# A two-helix minibinder for a trimeric LpxA-like protein

How can a pair of helices grip a surface made largely of loops, where aromatic rings lie among lysines, an arginine and several asparagines? Covering the rings calls for nonpolar side chains, yet any polar group buried alongside them needs a partner to replace the water it loses.

That is the problem posed by this site on a trimeric LpxA-like protein from Sordariales. All structures and binding effects here are computed, and none is measured.

The target sequence, possibly a single domain, is: MSSQSTLAGTLEGAEKTHHPQVVFPAGNPDFRAARNRCARACREFNQTPDDADPEERAQKWLDIVRPDRDRSEDCLLAVTHDQTFTNPALKAKTPFVKPPVYIDYGIRLHVGGSTFINRNCVIMDTPVADVVIGEGCNIGTNCSIVGVTHPLRLDERLQRHSIGQPVTIGNNVWIGANVTIFLNMSLVHTYPTKCSVTQHSS

The 74-residue binder starts as: SRPMTPEEIRKWIAELEQYIANQQPILAILQEELAQARRDGDDAEAAQVAQEVSDTQDYINDLRKLLAYAKRQL

A model of the two together, with the target as the first chain:
Amino acid sequence: MSSQSTLAGTLEGAEKTHHPQVVFPAGNPDFRAARNRCARACREFNQTPDDADPEERAQKWLDIVRPDRDRSEDCLLAVTHDQTFTNPALKAKTPFVKPPVYIDYGIRLHVGGSTFINRNCVIMDTPVADVVIGEGCNIGTNCSIVGVTHPLRLDERLQRHSIGQPVTIGNNVWIGANVTIFLNMSLVHTYPTKCSVTQHSS
Amino acid sequence: SRPMTPEEIRKWIAELEQYIANQQPILAILQEELAQARRDGDDAEAAQVAQEVSDTQDYINDLRKLLAYAKRQL
Repeated sequence: MSSQSTLAGTLEGAEKTHHPQVVFPAGNPDFRAARNRCARACREFNQTPDDADPEERAQKWLDIVRPDRDRSEDCLLAVTHDQTFTNPALKAKTPFVKPPVYIDYGIRLHVGGSTFINRNCVIMDTPVADVVIGEGCNIGTNCSIVGVTHPLRLDERLQRHSIGQPVTIGNNVWIGANVTIFLNMSLVHTYPTKCSVTQHSS
Repeated sequence: SRPMTPEEIRKWIAELEQYIANQQPILAILQEELAQARRDGDDAEAAQVAQEVSDTQDYINDLRKLLAYAKRQL
């Protein structure tokens, strides 16, 4: 291990963290298939109109982030005359996300059900490290959450490897519009401090 | 999927009330940013912030619908 790359960026209120980098062969067919699956799920989610059934939107969110779940638990009997939501428990467990959203893999993404993600957000996650957004967060429009980078070594770039590292946004964090959050960052805030500064280097 | 117990429903009501309360200061800040953008004559910023206000209100309205539903289940 002749060098250890530490990539860090700084946001207002952010803590720099150092986590092991996990190299993975992103160019291999299994990883490409995983991205293609997630891209199809994102397209289905992004095609829902603003007035769609909230249960439908919640189910399509879970198709992105939990495609292998027991789907019998998505079903709900509507036993009241008030049919505002057909599956309120499911809706309560999924975030409020304004389309479009773009997610690379989905399965290591964890977003609290009380979190609001606004339009045009991009989550460049990996299958090898967690991206966590806690409860009670507001994520502004056009934000990027970056849990992936690429190797500096030429032989690794020629093999089409990528590097995954975790990203953690805690509870009750407000991130303003047009913010980028990089790998190796843990963002912990008490509401209502708004994070509005972007660092592209990590 | 089983029905929620009354204890689970009461906890859910309390959570929904807190989520709504958390949005109110955010909405107030966004509304002041909108007013400032309009005073500055910055039409592009005003349009962007107006959309953020609208989307935040949509989230609050969604939470209020869930809260009303949860209260009716007790």

Each mutant is compared with the parent, the best design up to that point. Substitutions are always in the binder.

## Around the target's Phe96 and Ser114

Binder Leu66 rests against target Phe85 and Lys91. Does L66I compromise binding? No, predicted binding is intact. Ile66 only grazes Lys91, while binder Pro25 picks up target Pro192. The leucine's exact fit seems to matter little, and the parent stays.

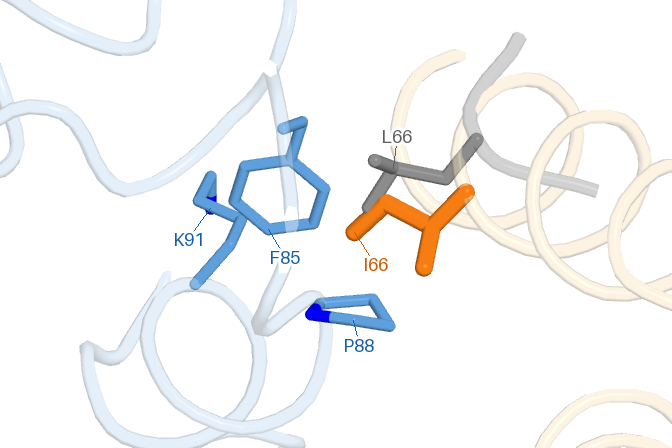
L66I near target Phe85, Pro88 and Lys91, with the old side chain gray, the new one orange and target residues blue. Each close-up shows one of several predicted models, with close polar atoms joined by dashes; a bond that most other predictions lack is treated as absent in the text.

Binder Ile29 touches target Trp174, and binder Asp62 pairs with target Lys91 beside Phe96. Is the effect of I29V+D62Y on affinity positive, negative or null? Positive, in the prediction. The binder shifts, Val29 keeps Trp174, and Tyr62 lies against target Pro54 and Phe96. Covering those rings may be worth more than an exposed salt bridge, though neither substitution is tested alone. This mutant becomes the parent.

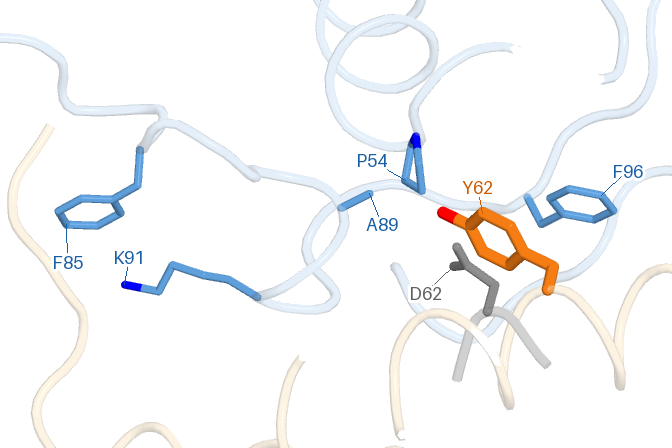
D62Y among target Pro54, Lys91 and Phe96.

Binder Tyr19 leans on target Ser114. Imagine a binder differing only by Y19N: how does its affinity compare? Its predicted affinity is higher. Asn19 hydrogen-bonds to the Ser114 backbone, so a small amide probably suits this loop better than a bulky ring. The substitution is carried forward.

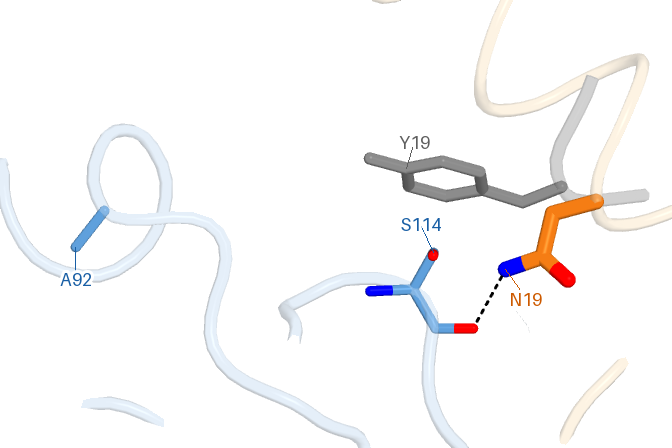
Y19N beside target Ala92 and Ser114.

Binder Ile26 touches target Asn138, Trp174 and Tyr191; binder Glu33 pairs with target Lys194; and Tyr62 covers the Pro54–Phe96 patch. With I26Y+E33W+Y62W, does the binder hold on any differently? Yes, its modelled hold is far weaker. Trp62 adds target Lys91, but the binder moves, Tyr26 loses Tyr191, Trp33 finds no lasting partner, and binder Leu30 leaves Trp174. The extra bulk and lost salt bridge could both contribute. The parent stands.

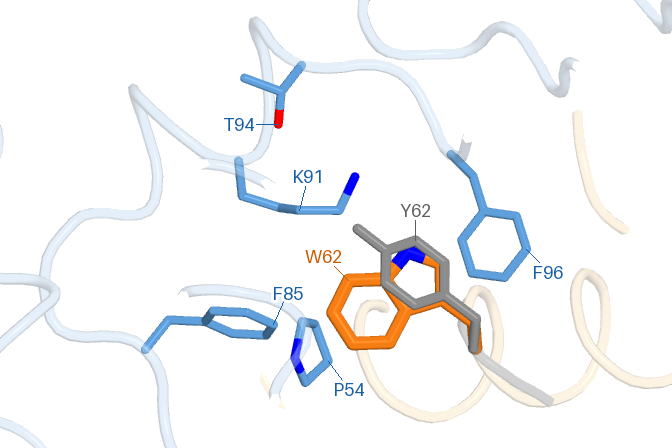
Y62W with target Pro54, Lys91 and Phe96.

Binder Asn22 brushes target Tyr191, while binder Tyr59 lies against target Phe96 and Phe116 and hydrogen-bonds to the Ser114 backbone. Does N22Q+Y59L compromise binding? Yes, severely, by prediction. Gln22 gains a backbone hydrogen bond with Tyr191, and Leu59 still meets both phenylalanines but has no hydroxyl for Ser114. That missing bond is the likelier cause. We keep the parent.

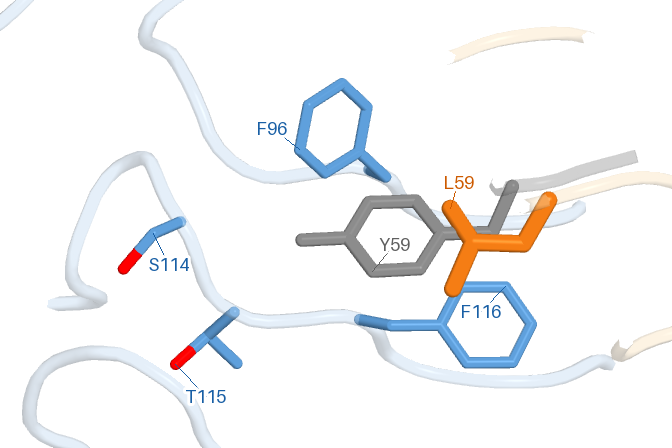
Y59L near target Phe96, Ser114 and Phe116.

## The second helix and its surroundings

Binder Pro6, Glu45 and Gln57 make no persistent contact with the target. Is the effect of P6K+E45L+Q57K positive, negative or null? The computed effect is positive. The replacements also stay clear of the target, although binder Glu52 now reaches target Thr141. Contacts hardly explain this result; altered charge or helix stability might. All three substitutions join the parent.

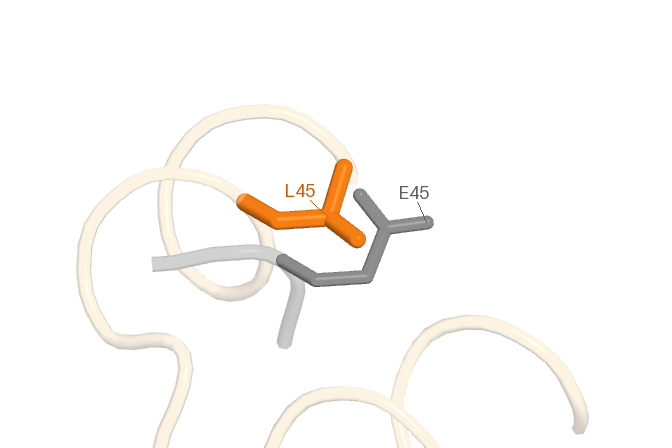
E45L, with no target residue close enough to be drawn.

Binder Asp55 touches target Asn118 and forms salt bridges with Lys98 and Arg119, while binder Tyr69 rests on target Phe85. How does a D55L+Y69R mutant compare? Its expected affinity is much lower. Arg69 keeps Phe85 and pairs with the target's Asp53 and Glu55, but Leu55 loses both salt bridges and leaves Lys98. A hydrocarbon in this polar cluster is a plausible culprit. The parent remains.

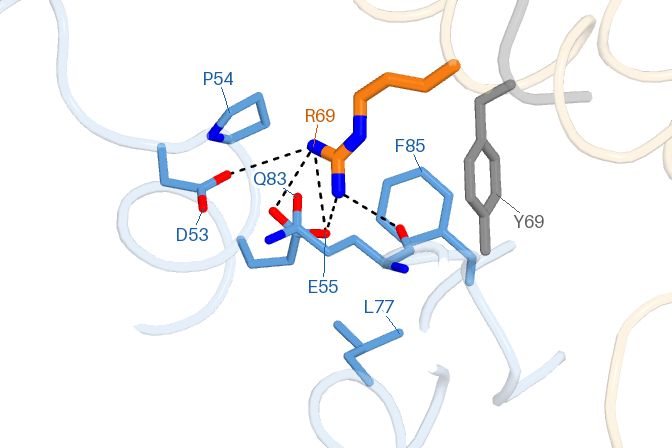
Y69R near target Asp53, Glu55 and Phe85.

Binder Glu52 touches target Thr141, and Tyr62 sits on target Pro54 and Phe96. If we swap in E52I+Y62W, does the grip change? Yes, it is predicted to loosen. Ile52 keeps Thr141, and Trp62 again adds target Lys91 as the binder shifts. The larger ring or the lost acid may be responsible, and neither substitution is kept.

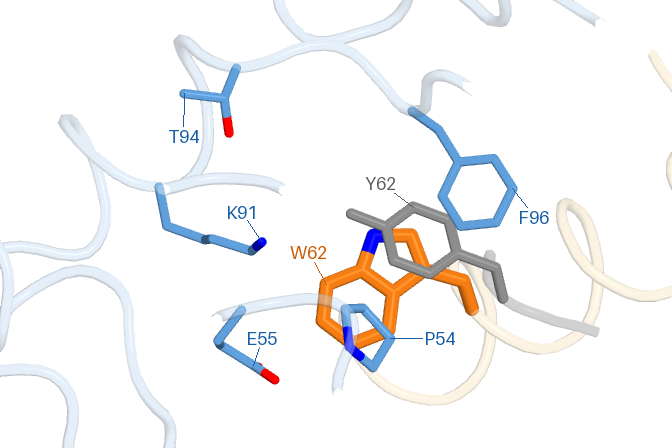
Y62W beside target Pro54, Lys91 and Phe96.

Binder Val29 meets target Trp174, with Glu52 and Tyr62 placed as before. Does V29R+E52Q+Y62D compromise binding? Yes, modelled binding weakens, so the parent is retained. Arg29 and Gln52 keep their predecessors' partners, while Asp62 recovers the salt bridge to target Lys91 and gives up Pro54. This fits a preference for tyrosine there, without isolating it.

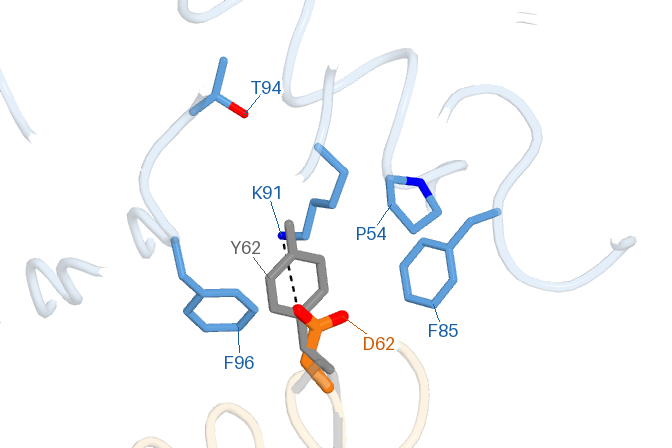
Y62D among target Pro54, Lys91 and Phe96.

## The basic patch and its flanks

Binder Gln51 touches target Arg119, binder Asp58 pairs with target Lys98, and binder Tyr69 meets target Phe85. Which way does Q51E+D58E+Y69H move affinity? Downward, in the prediction. Glu51 pairs with Arg119, Glu58 retains Lys98, and His69 adds a hydrogen bond to the Phe85 backbone. However, binder Asp55 sits less snugly against Lys98 and Arg119, and binder Glu52 trades target Thr141 for Lys194. The new bonds may come at the expense of existing fit. The parent is unchanged.

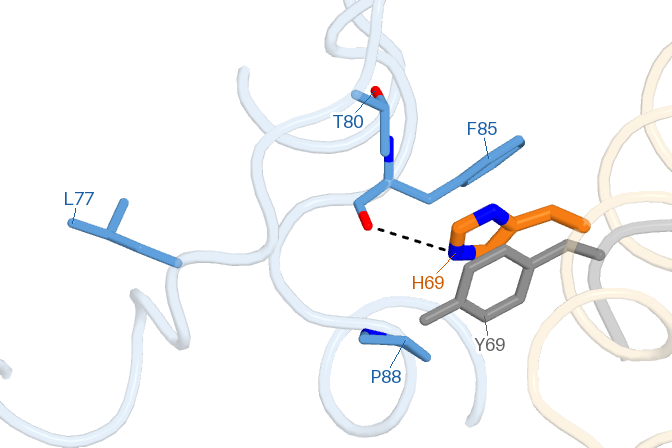
Y69H near target Leu77, Phe85 and Pro88.

Binder Arg2 has no regular partner, Gln51 touches target Arg119, and Asp55 bridges target Lys98 and Arg119. How does R2Y+Q51E+D55T compare with the parent? Predicted affinity is roughly unchanged, and the parent stays. The binder shifts, and Tyr2 skims target His81. Thr55 hydrogen-bonds to target Asn118, while Glu51 takes over pairing with Arg119. Unlike leucine, threonine keeps position 55 polar, and the nearby acid may compensate for the lost charge.

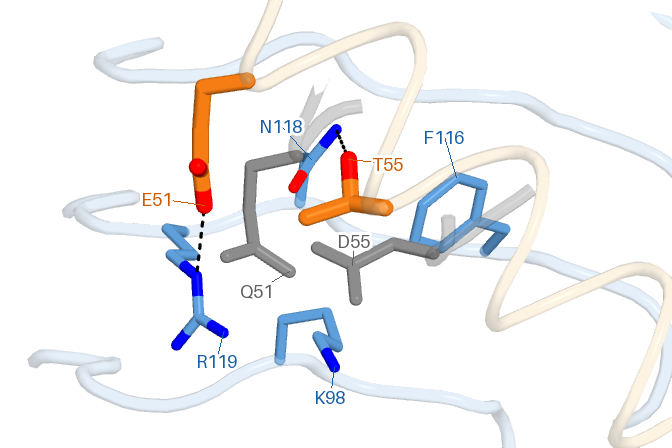
D55T and Q51E with target Lys98, Asn118 and Arg119.

Binder Asp58 pairs with target Lys98, and Tyr62 covers target Pro54 and Phe96. Does D58L+Y62S alter the hold? Yes, the computed hold is far weaker. Leu58 has no stable partner, Ser62 reaches only Phe96, and the shifted binder loses close contacts at Glu52 and Asp55. Removing a salt bridge and a ring together probably undermines this helix's seating. We keep the parent.

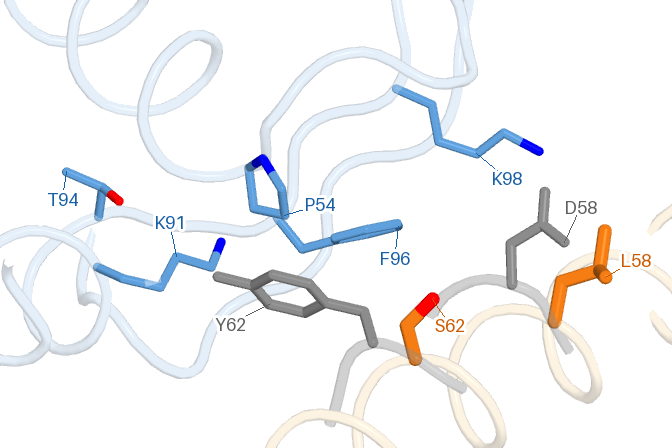
Y62S and D58L near target Pro54, Phe96 and Lys98.

Binder Tyr59 and Tyr62 share target Phe96; the former also meets Phe116 and Ser114, the latter Pro54. Does Y59L+Y62W compromise binding? Yes, the predicted loss is large, and the parent stands. The binder moves, Leu59 lacks the Ser114 hydrogen bond, and Trp62 touches only Phe96. Both mutants carrying Y59L fare very poorly, which suggests, without proving, that this tyrosine matters.

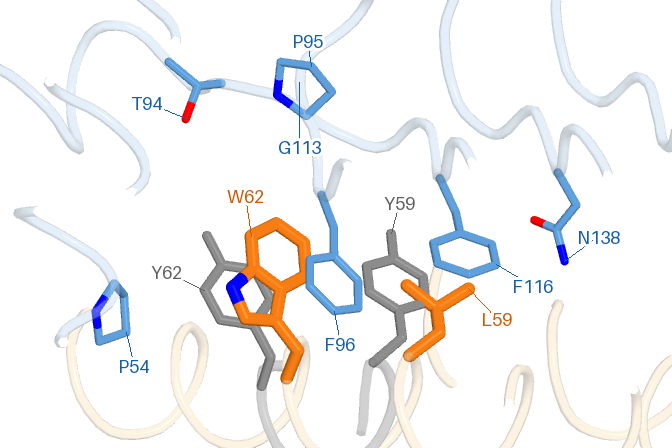
Y59L and Y62W with target Pro54, Phe96 and Phe116.

Binder Arg2 remains unpartnered, and Glu52 touches target Thr141. Is R2A+E52F positive, negative or null? Strongly negative, by prediction, so it is set aside. Ala2 is also unpartnered, and Phe52 adds target Ala177, while binder Asp55 loses its close fit against target Arg119. The ring may disturb this polar region, though contacts explain the size of the drop poorly.

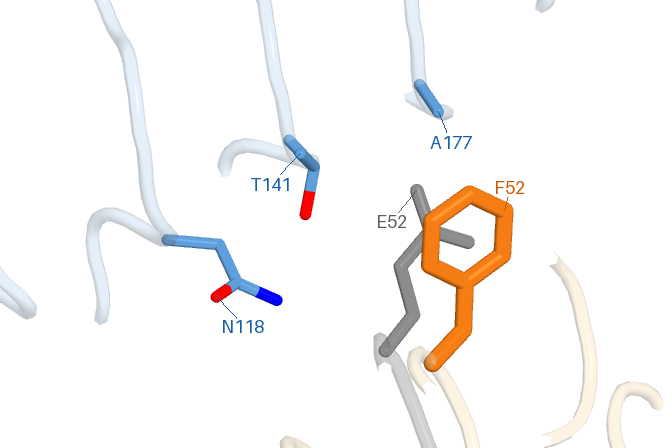
E52F beside target Asn118, Thr141 and Ala177.

Binder Asn22 touches target Tyr191, Asp58 pairs with target Lys98, and Tyr69 rests on target Phe85. How does N22W+D58Q+Y69L compare? Its expected affinity is lower, and the parent stays. On the target, Trp22 spreads over Asn172, Tyr191 and Pro192 and bonds to the Gly136 backbone, while Leu69 moves to Leu77 and Val79. Gln58 offers Lys98 only a neutral hydrogen bond. The added surface apparently cannot make up for what is lost.

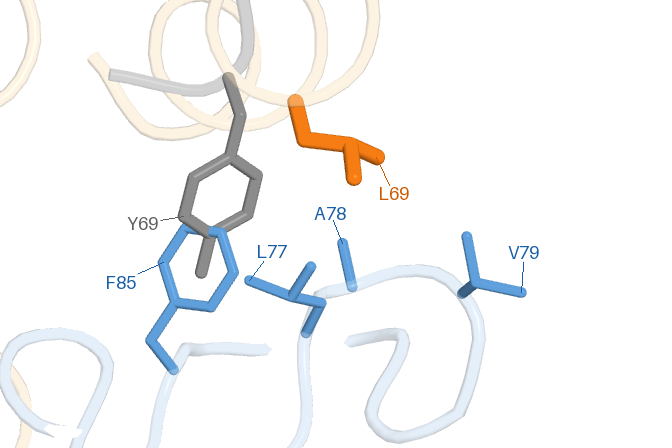
Y69L near target Leu77, Val79 and Phe85.

## What the target wants

The best design carries P6K+Y19N+I29V+E45L+Q57K+D62Y. It is predicted to bind far better than the starting design, with a confidently modelled interface.

Its sequence is: SRPMTKEEIRKWIAELEQNIANQQPILAVLQEELAQARRDGDDALAAQVAQEVSDTKDYINYLRKLLAYAKRQL

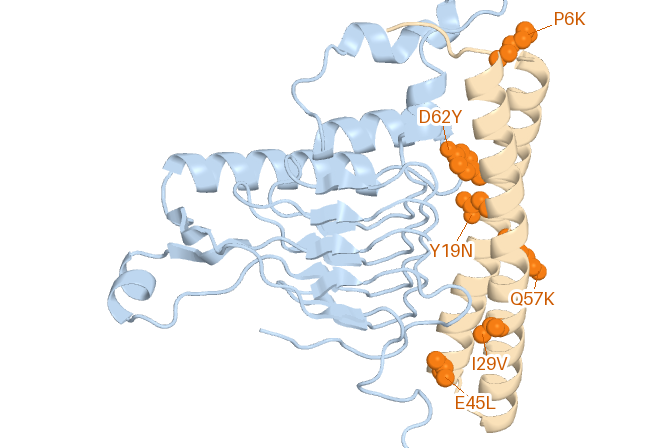
The final complex, with the target pale blue, the binder pale orange and side chains that differ from the start as orange spheres.

On the binder's first helix, the predictions favor a small amide at 19 for the target's Ser114 backbone, the only gain traced to a single substitution. The best design also keeps Gln23 bonded to target Asn138, compact aliphatic residues at 26 and 29 against target Trp174, and Glu33 paired with target Lys194.

On the second helix, they favor tyrosines at 59 and 62 around target Phe96, with the hydroxyl of 59 reaching Ser114, and another at 69 against target Phe85. The target's Lys98 and Arg119 are best met by aspartates at binder positions 55 and 58, although threonine at 55 is tolerated in a mutant with glutamate at 51.

The predictions argue against hydrophobic residues at binder positions 52, 55 and 58, leucine at 59, and tryptophan at 62. These cautions all come from combined substitutions, so the blame on any one is an inference.